User: The target is an HDOD domain-containing protein from Oxalobacteraceae: MKTIRIPPRPSLLADVQQELSARDPDPRKLAKIIAHDVSLAASLMKLTNSSFFGLRLKASSVEHAVDLLGLNQCSLLLTGIIARQTISQGGASMARFWDFSTKRAQAMAYLARQMRACPTDLAHTFGLFCDIGVPLLMEKFPDYSKSMEKASRDFINSITDLEDLRFNANHAAVGSLLARTWGLPNEVSLAILLQHDYRSLQDRATEDSVRTLIALSLLAEYAIHKYHGEDVFAEWEKGGDIACHFLGLSQHEVEDRFEELHEMFNSTN

The starting nanobody is: QVQLQESGGGLVQPGGSLRLSCAASGTDLSKSDVGWYRQAPGKERELVASIFHGGFIFYAESVEGRFTISRDNVKNTLYLQMNSLKPEDTAMYYCRDDTKNSWGQGTQVTVSS

Expert: All structures and binding effects here are computed predictions, not measurements.

User: Numbering each chain sequentially, binder Asp33 touches target Leu193, and binder Phe52 touches target Ala169, Ala173, Val174 and Leu177. In the model, do p.Asp33Tyr, p.Phe52His and p.Gly54Thr, near target Asp164 and Asn168, tighten or loosen the complex?

Expert: They loosen the modelled complex greatly. No reliable pose emerges, so contacts cannot single out a culprit.

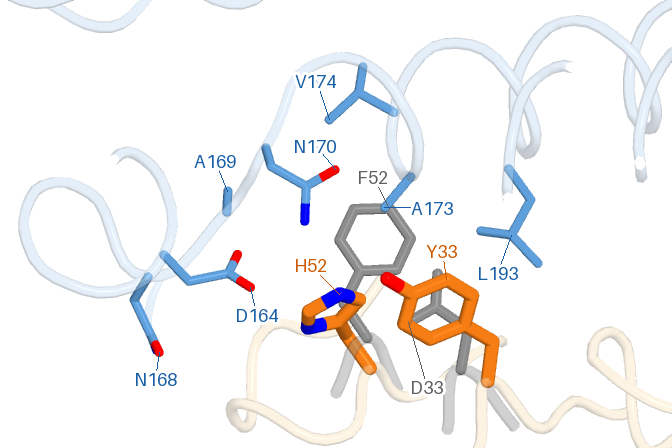
Changes p.Phe52His and p.Asp33Tyr (old side chains gray, new orange) near target Ala173, Val174 and Leu193 (blue). Throughout, dashed lines are the polar contacts of just the one model drawn; some don't hold up in repeat predictions, and the text doesn't count them.

User: Binder Gly54 grazes target Asp164 and Asn168. With p.Gly54Phe alone, is binding tightened or loosened?

Expert: Sharply loosened, by the look of the prediction. The nanobody finds no convincing placement; perhaps its CDR2 loop needs glycine's backbone freedom.

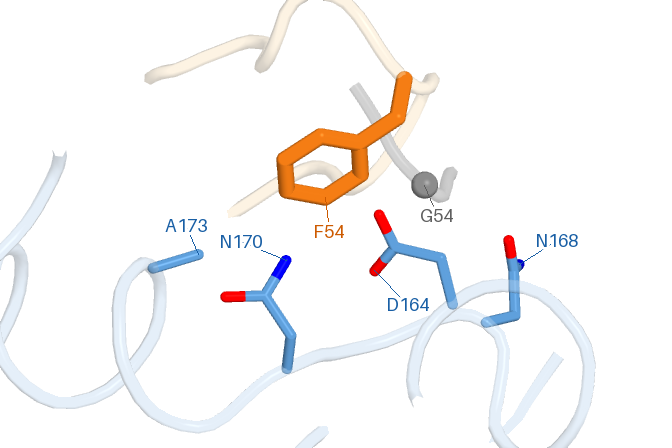
Change p.Gly54Phe beside target Asp164 and Asn168.

User: Binder Ser50 and Arg96 lie near target Arg180, and Arg96 hydrogen-bonds to target Asn186. Would a mutant with p.Ser50Gly, p.Gly54Ser and p.Arg96Ser outcompete the incumbent, still the starting design?

Expert: No, it is predicted to lose heavily. The pose shifts, with binder Ser54 bonding to target Asn168, binder Ser96 to target Arg180, and binder Gly50 making no lasting contact. The new bonds may not repay the rearrangement.

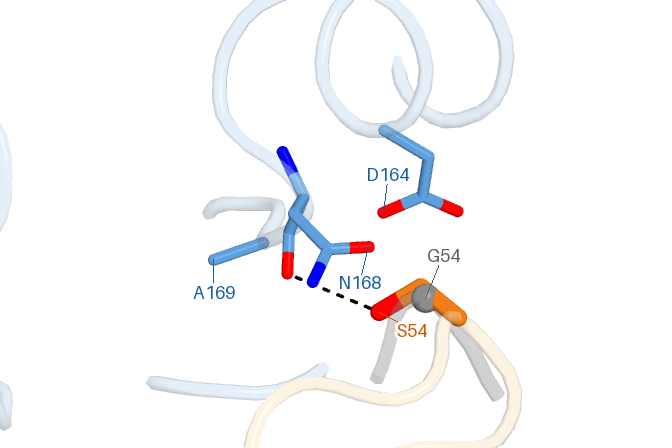
Change p.Gly54Ser with target Asp164, Asn168 and Ala169.

User: Binder Gly55 brushes target Asn168. Does p.Gly55Phe retain, exceed or fall short of the incumbent's binding?

Expert: It falls far short in the prediction, leaving no trustworthy pose. This glycine may also permit a turn that other residues strain.

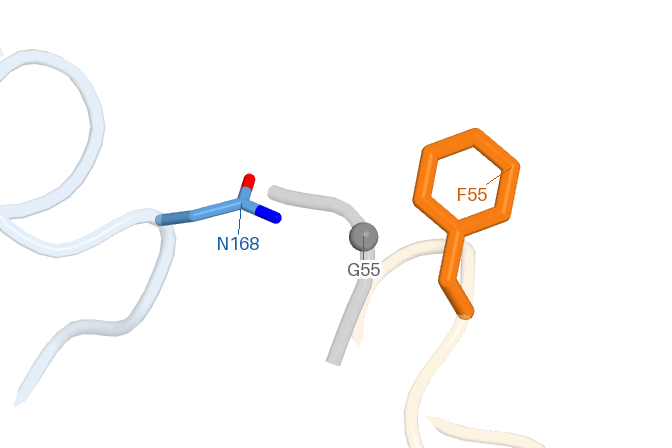
Change p.Gly55Phe next to target Asn168.

User: Binder Phe56 touches target Thr3 and Ile4, binder Phe58 touches target Ile6 and Leu177, and binder Asp98 salt-bridges target Arg180. Do p.Phe56Val, p.Phe58Tyr and p.Asp98Pro tighten or loosen the modelled complex?

Expert: They loosen it. Binder Val56 meets target Ile4, Asn168 and Ala169, and binder Tyr58 adds target Thr181. Proline touches target Arg180 but cannot pair with its charge, a plausible cost, though not an isolated one.

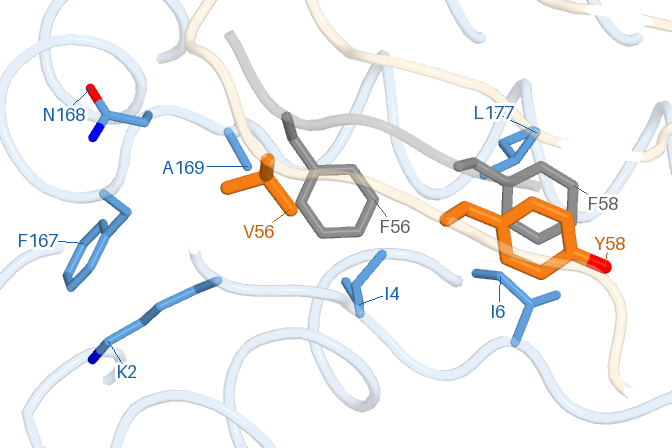
Changes p.Phe56Val and p.Phe58Tyr among target Ile4, Ile6, Asn168 and Leu177.

User: Binder Phe56 also shares a backbone hydrogen bond with target Asn168. With p.Phe56Met, is binding tightened or loosened?

Expert: Greatly tightened in the prediction, and this mutant becomes the incumbent. Met56 keeps the old contacts and also nestles against target Lys2, Lys140, Phe141, Asn168 and Ala169, while binder Gly54 gains a hydrogen bond to that asparagine. A long, flexible hydrophobic chain probably fits where a rigid ring cannot.

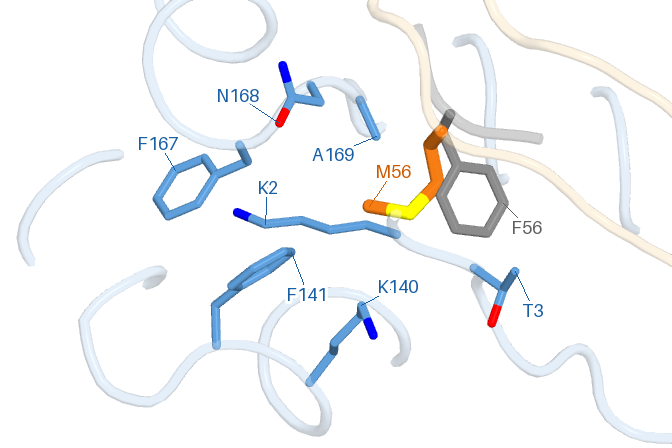
Change p.Phe56Met amid target Lys2, Lys140, Phe141 and Asn168.

User: Binder Ser50 now skims target Leu177, binder Ile57 rests on target Met1 and Thr3, and binder Asn101 grazes target Asn186 and Leu190. Would p.Ser50Leu, p.Ile57Leu and p.Asn101Lys together outcompete the incumbent?

Expert: No, that mutant is expected to lose. Binder Leu50 settles against target Leu177, Leu57 keeps isoleucine's contacts, and binder Lys101 only brushes target Leu190. Losses elsewhere, including binder Glu44's salt bridge to target Arg9, may outweigh the added packing.

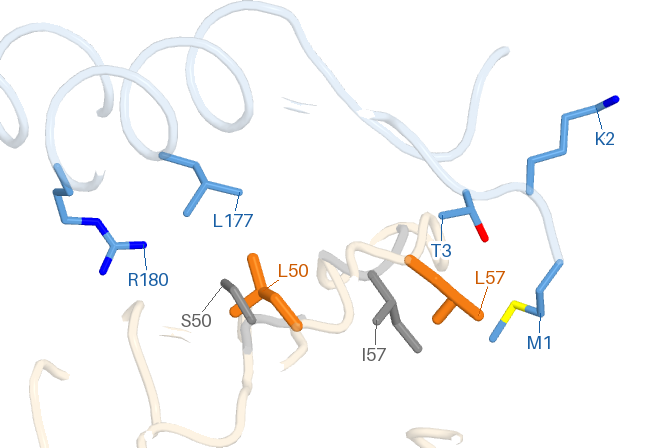
Changes p.Ile57Leu and p.Ser50Leu near target Met1, Thr3 and Leu177.

User: Binder Ile57 also pairs its backbone with target Lys2 and Ile4. Does p.Ile57Leu alone retain, exceed or fall short of the incumbent's binding?

Expert: It roughly retains the predicted binding, so the incumbent stays. Contact with target Thr3 goes, but the backbone bonds persist and probably matter more.

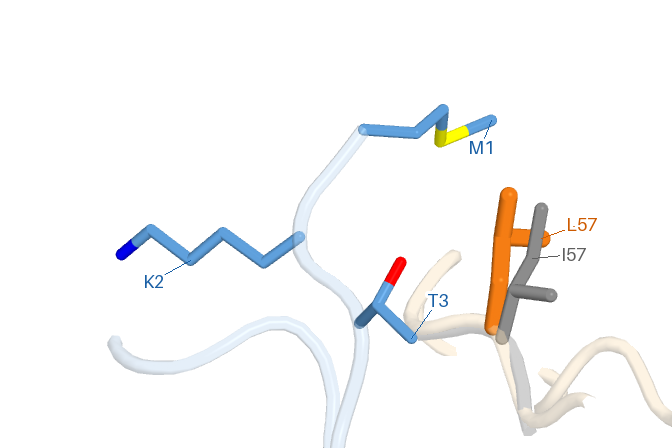
Change p.Ile57Leu alongside target Met1, Lys2 and Thr3.

User: Binder Asp33 skims target Ala173 and Leu193, while binder Phe52 and Met56 pack broadly around target Ile4 and Ala169. Do p.Asp33Tyr, p.Phe52Val and p.Met56Tyr tighten or loosen the modelled complex?

Expert: They loosen it severely, and no dependable pose remains. Reshaping both hydrophobic anchors could be responsible, but so could binder Tyr33.

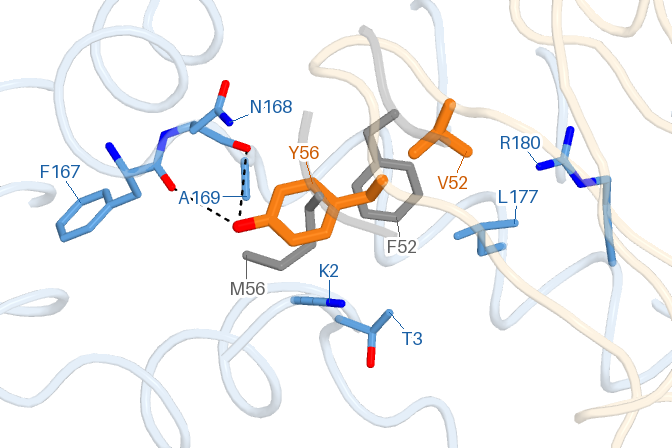
Changes p.Met56Tyr and p.Phe52Val near target Thr3, Ala169 and Leu177.

User: Binder Thr99, in CDR3, hardly reaches target Leu190 and Leu193. With p.Thr99Asn, is binding tightened or loosened?

Expert: Tightened, going by the prediction, so Asn99 joins Met56 in the incumbent. It rests on target Leu193, while binder Tyr37 and Ser50 gain packing on target Arg180 and Leu177, respectively. An unbranched side chain may let this face seat better.

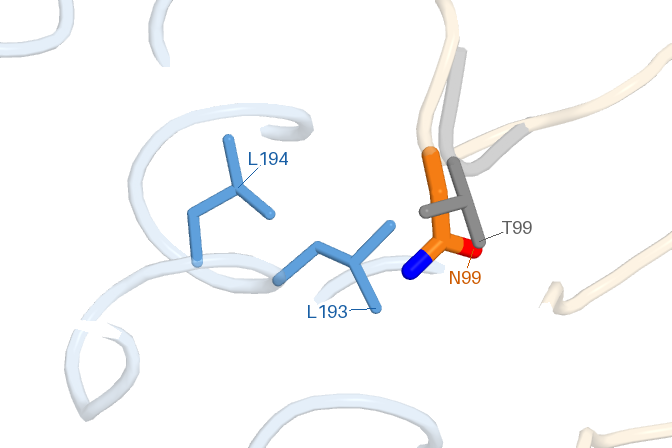
Change p.Thr99Asn beside target Leu193 and Leu194.

User: Binder Gly55 bonds to target Asn168's backbone. Binder Arg96 and Asn101 bond to target Asn186 and touch target Arg180 and Leu190, respectively. Would p.Gly55Asn, p.Arg96Lys and p.Asn101Leu together outcompete the incumbent?

Expert: No, the mutant is predicted to lose by a wide margin. Those hydrogen bonds vanish, although binder Leu101 still touches target Leu190. The lost polar contacts probably matter, but their shares cannot be separated.

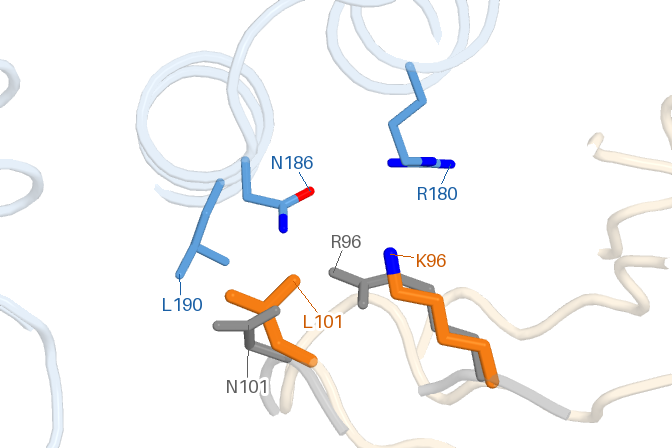
Changes p.Asn101Leu and p.Arg96Lys with target Arg180, Asn186 and Leu190.

User: Binder Gly54 bonds to target Asn168, binder Ile57 touches target Thr3, and binder Asn99 touches target Leu193. Do p.Gly54Phe, p.Ile57Val and p.Asn99Trp retain, exceed or fall short of the incumbent's binding?

Expert: Predicted binding falls far short. Each new side chain adds packing, with tryptophan reaching target Leu194, yet binder positions 54 to 56 lose their backbone bonds to target Asn168. Extra contact seems a poor substitute for that loop geometry.

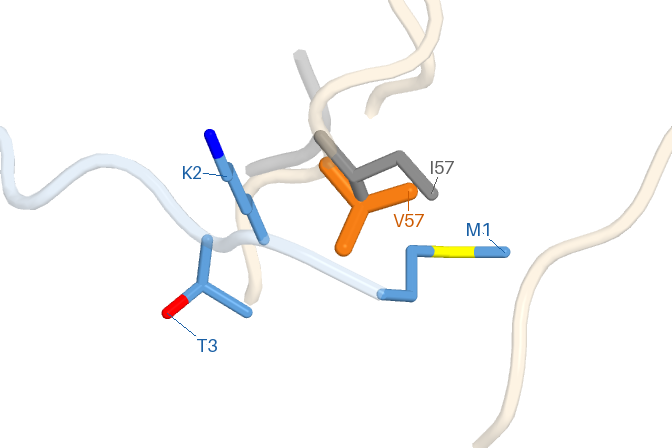
Change p.Ile57Val near target Met1, Lys2 and Thr3.

User: At that same glycine, bonded to target Asn168, does p.Gly54Asn tighten or loosen the modelled complex?

Expert: It loosens it greatly. Binder Asn54 bonds to target Asp164 instead, and binder Phe52 loses target Ala169 and Val174. Polar and aromatic replacements both fare badly, suggesting that any side chain here disturbs the loop.

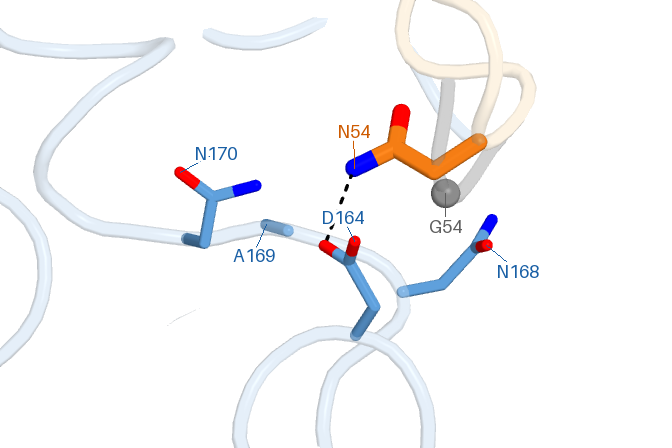
Change p.Gly54Asn beside target Asp164, Asn168 and Ala169.

User: Binder Ile57 still touches target Thr3. With p.Ile57Leu, now alongside Asn99, is binding tightened or loosened?

Expert: Seemingly neither in the model, so isoleucine stays. Leucine trades target Thr3 for Met1 and keeps the backbone bonds, again implying that the main chain matters most.

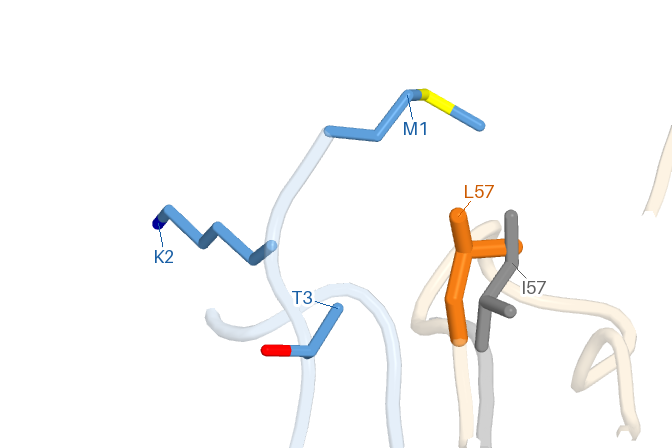
Change p.Ile57Leu against target Met1, Lys2 and Thr3.

User: Binder Phe52 covers target Ile4, Ala169, Ala173, Val174 and Leu177, binder Met56 reaches target Lys140 and Phe141, and binder Asn99 meets target Leu193. Would p.Phe52Leu, p.Met56Phe and p.Asn99Thr together outcompete the incumbent?

Expert: No, the mutant is expected to lose. Binder Leu52 keeps only target Ala173 and Val174, binder Phe56 misses target Lys140 and Phe141, and threonine makes only glancing contact. Undoing two earlier gains may suffice, so leucine's own effect is unclear.

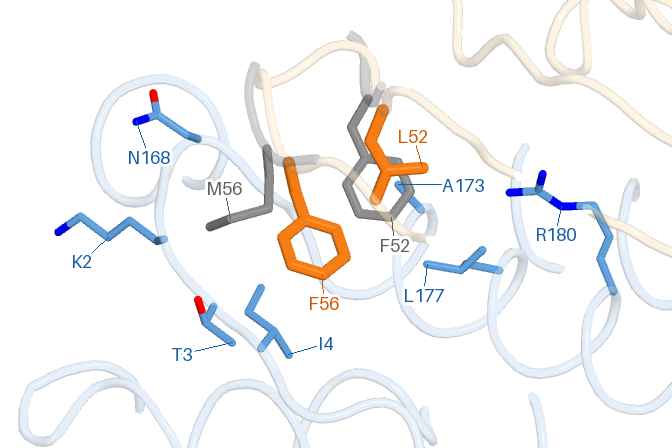
Changes p.Met56Phe and p.Phe52Leu among target Ile4, Asn168, Ala173 and Leu177.

User: Binder Leu29 has no stable target contact, binder Phe58 touches target Ile6 and Leu177, and binder Asp98 now only grazes target Arg180 and nearby leucines. Do p.Leu29Phe, p.Phe58Tyr and p.Asp98Glu retain, exceed or fall short of the incumbent's binding?

Expert: They exceed it in the prediction, and all are kept. Binder Glu98 salt-bridges target Arg180, binder Tyr58 adds target Thr181, and binder Phe29 stays off the interface. Glutamate's longer reach is a plausible reason, but no change is isolated, and Tyr58 also appears in a losing mutant.

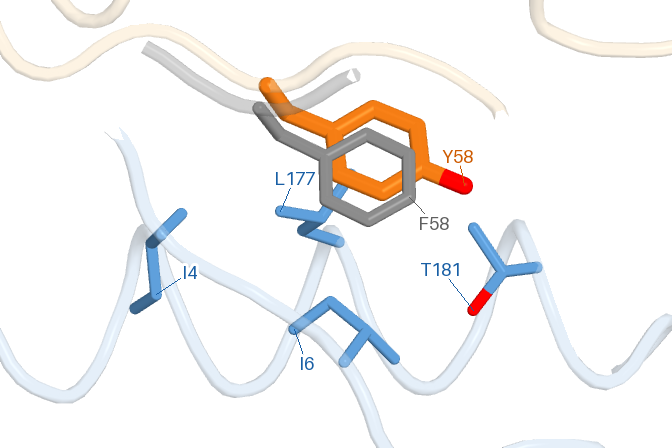
Change p.Phe58Tyr with target Ile4, Ile6, Leu177 and Thr181.

User: Which design is best overall?

Expert: The one carrying p.Leu29Phe, p.Phe56Met, p.Phe58Tyr, p.Asp98Glu and p.Thr99Asn, with a confidently modelled interface and far better predicted binding than the start: QVQLQESGGGLVQPGGSLRLSCAASGTDFSKSDVGWYRQAPGKERELVASIFHGGMIYYAESVEGRFTISRDNVKNTLYLQMNSLKPEDTAMYYCRDENKNSWGQGTQVTVSS

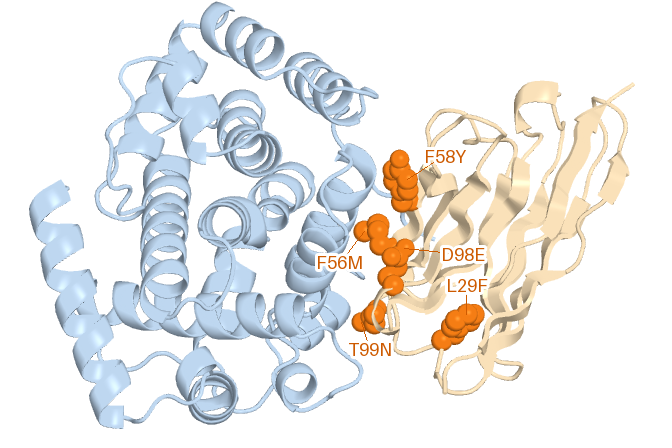
The whole final complex, target pale blue and binder pale orange, with side chains differing from the start as orange spheres.

User: What does this target want from a binder?

Expert: The predictions favor a CDR2 that combines hydrophobic packing with backbone hydrogen bonds. Flexible binder Met56, reaching target Lys140 and Phe141, is the clearest gain. Binder Phe52 and Tyr58 lay aromatic rings around target Leu177, while isoleucine or leucine at 57 pairs with the target's N-terminal backbone.

In CDR3, they favor binder Asn99 against target Leu193 and, less certainly, acidic Glu98 facing target Arg180, with binder Arg96 and Asn101 hydrogen-bonding to target Asn186.

They argue against replacing binder Gly54 or Gly55, whose backbones hold target Asn168, and against trading hydrogen bonds for bulk. Replacing binder Phe52 also looks risky, though that evidence comes only from combined changes.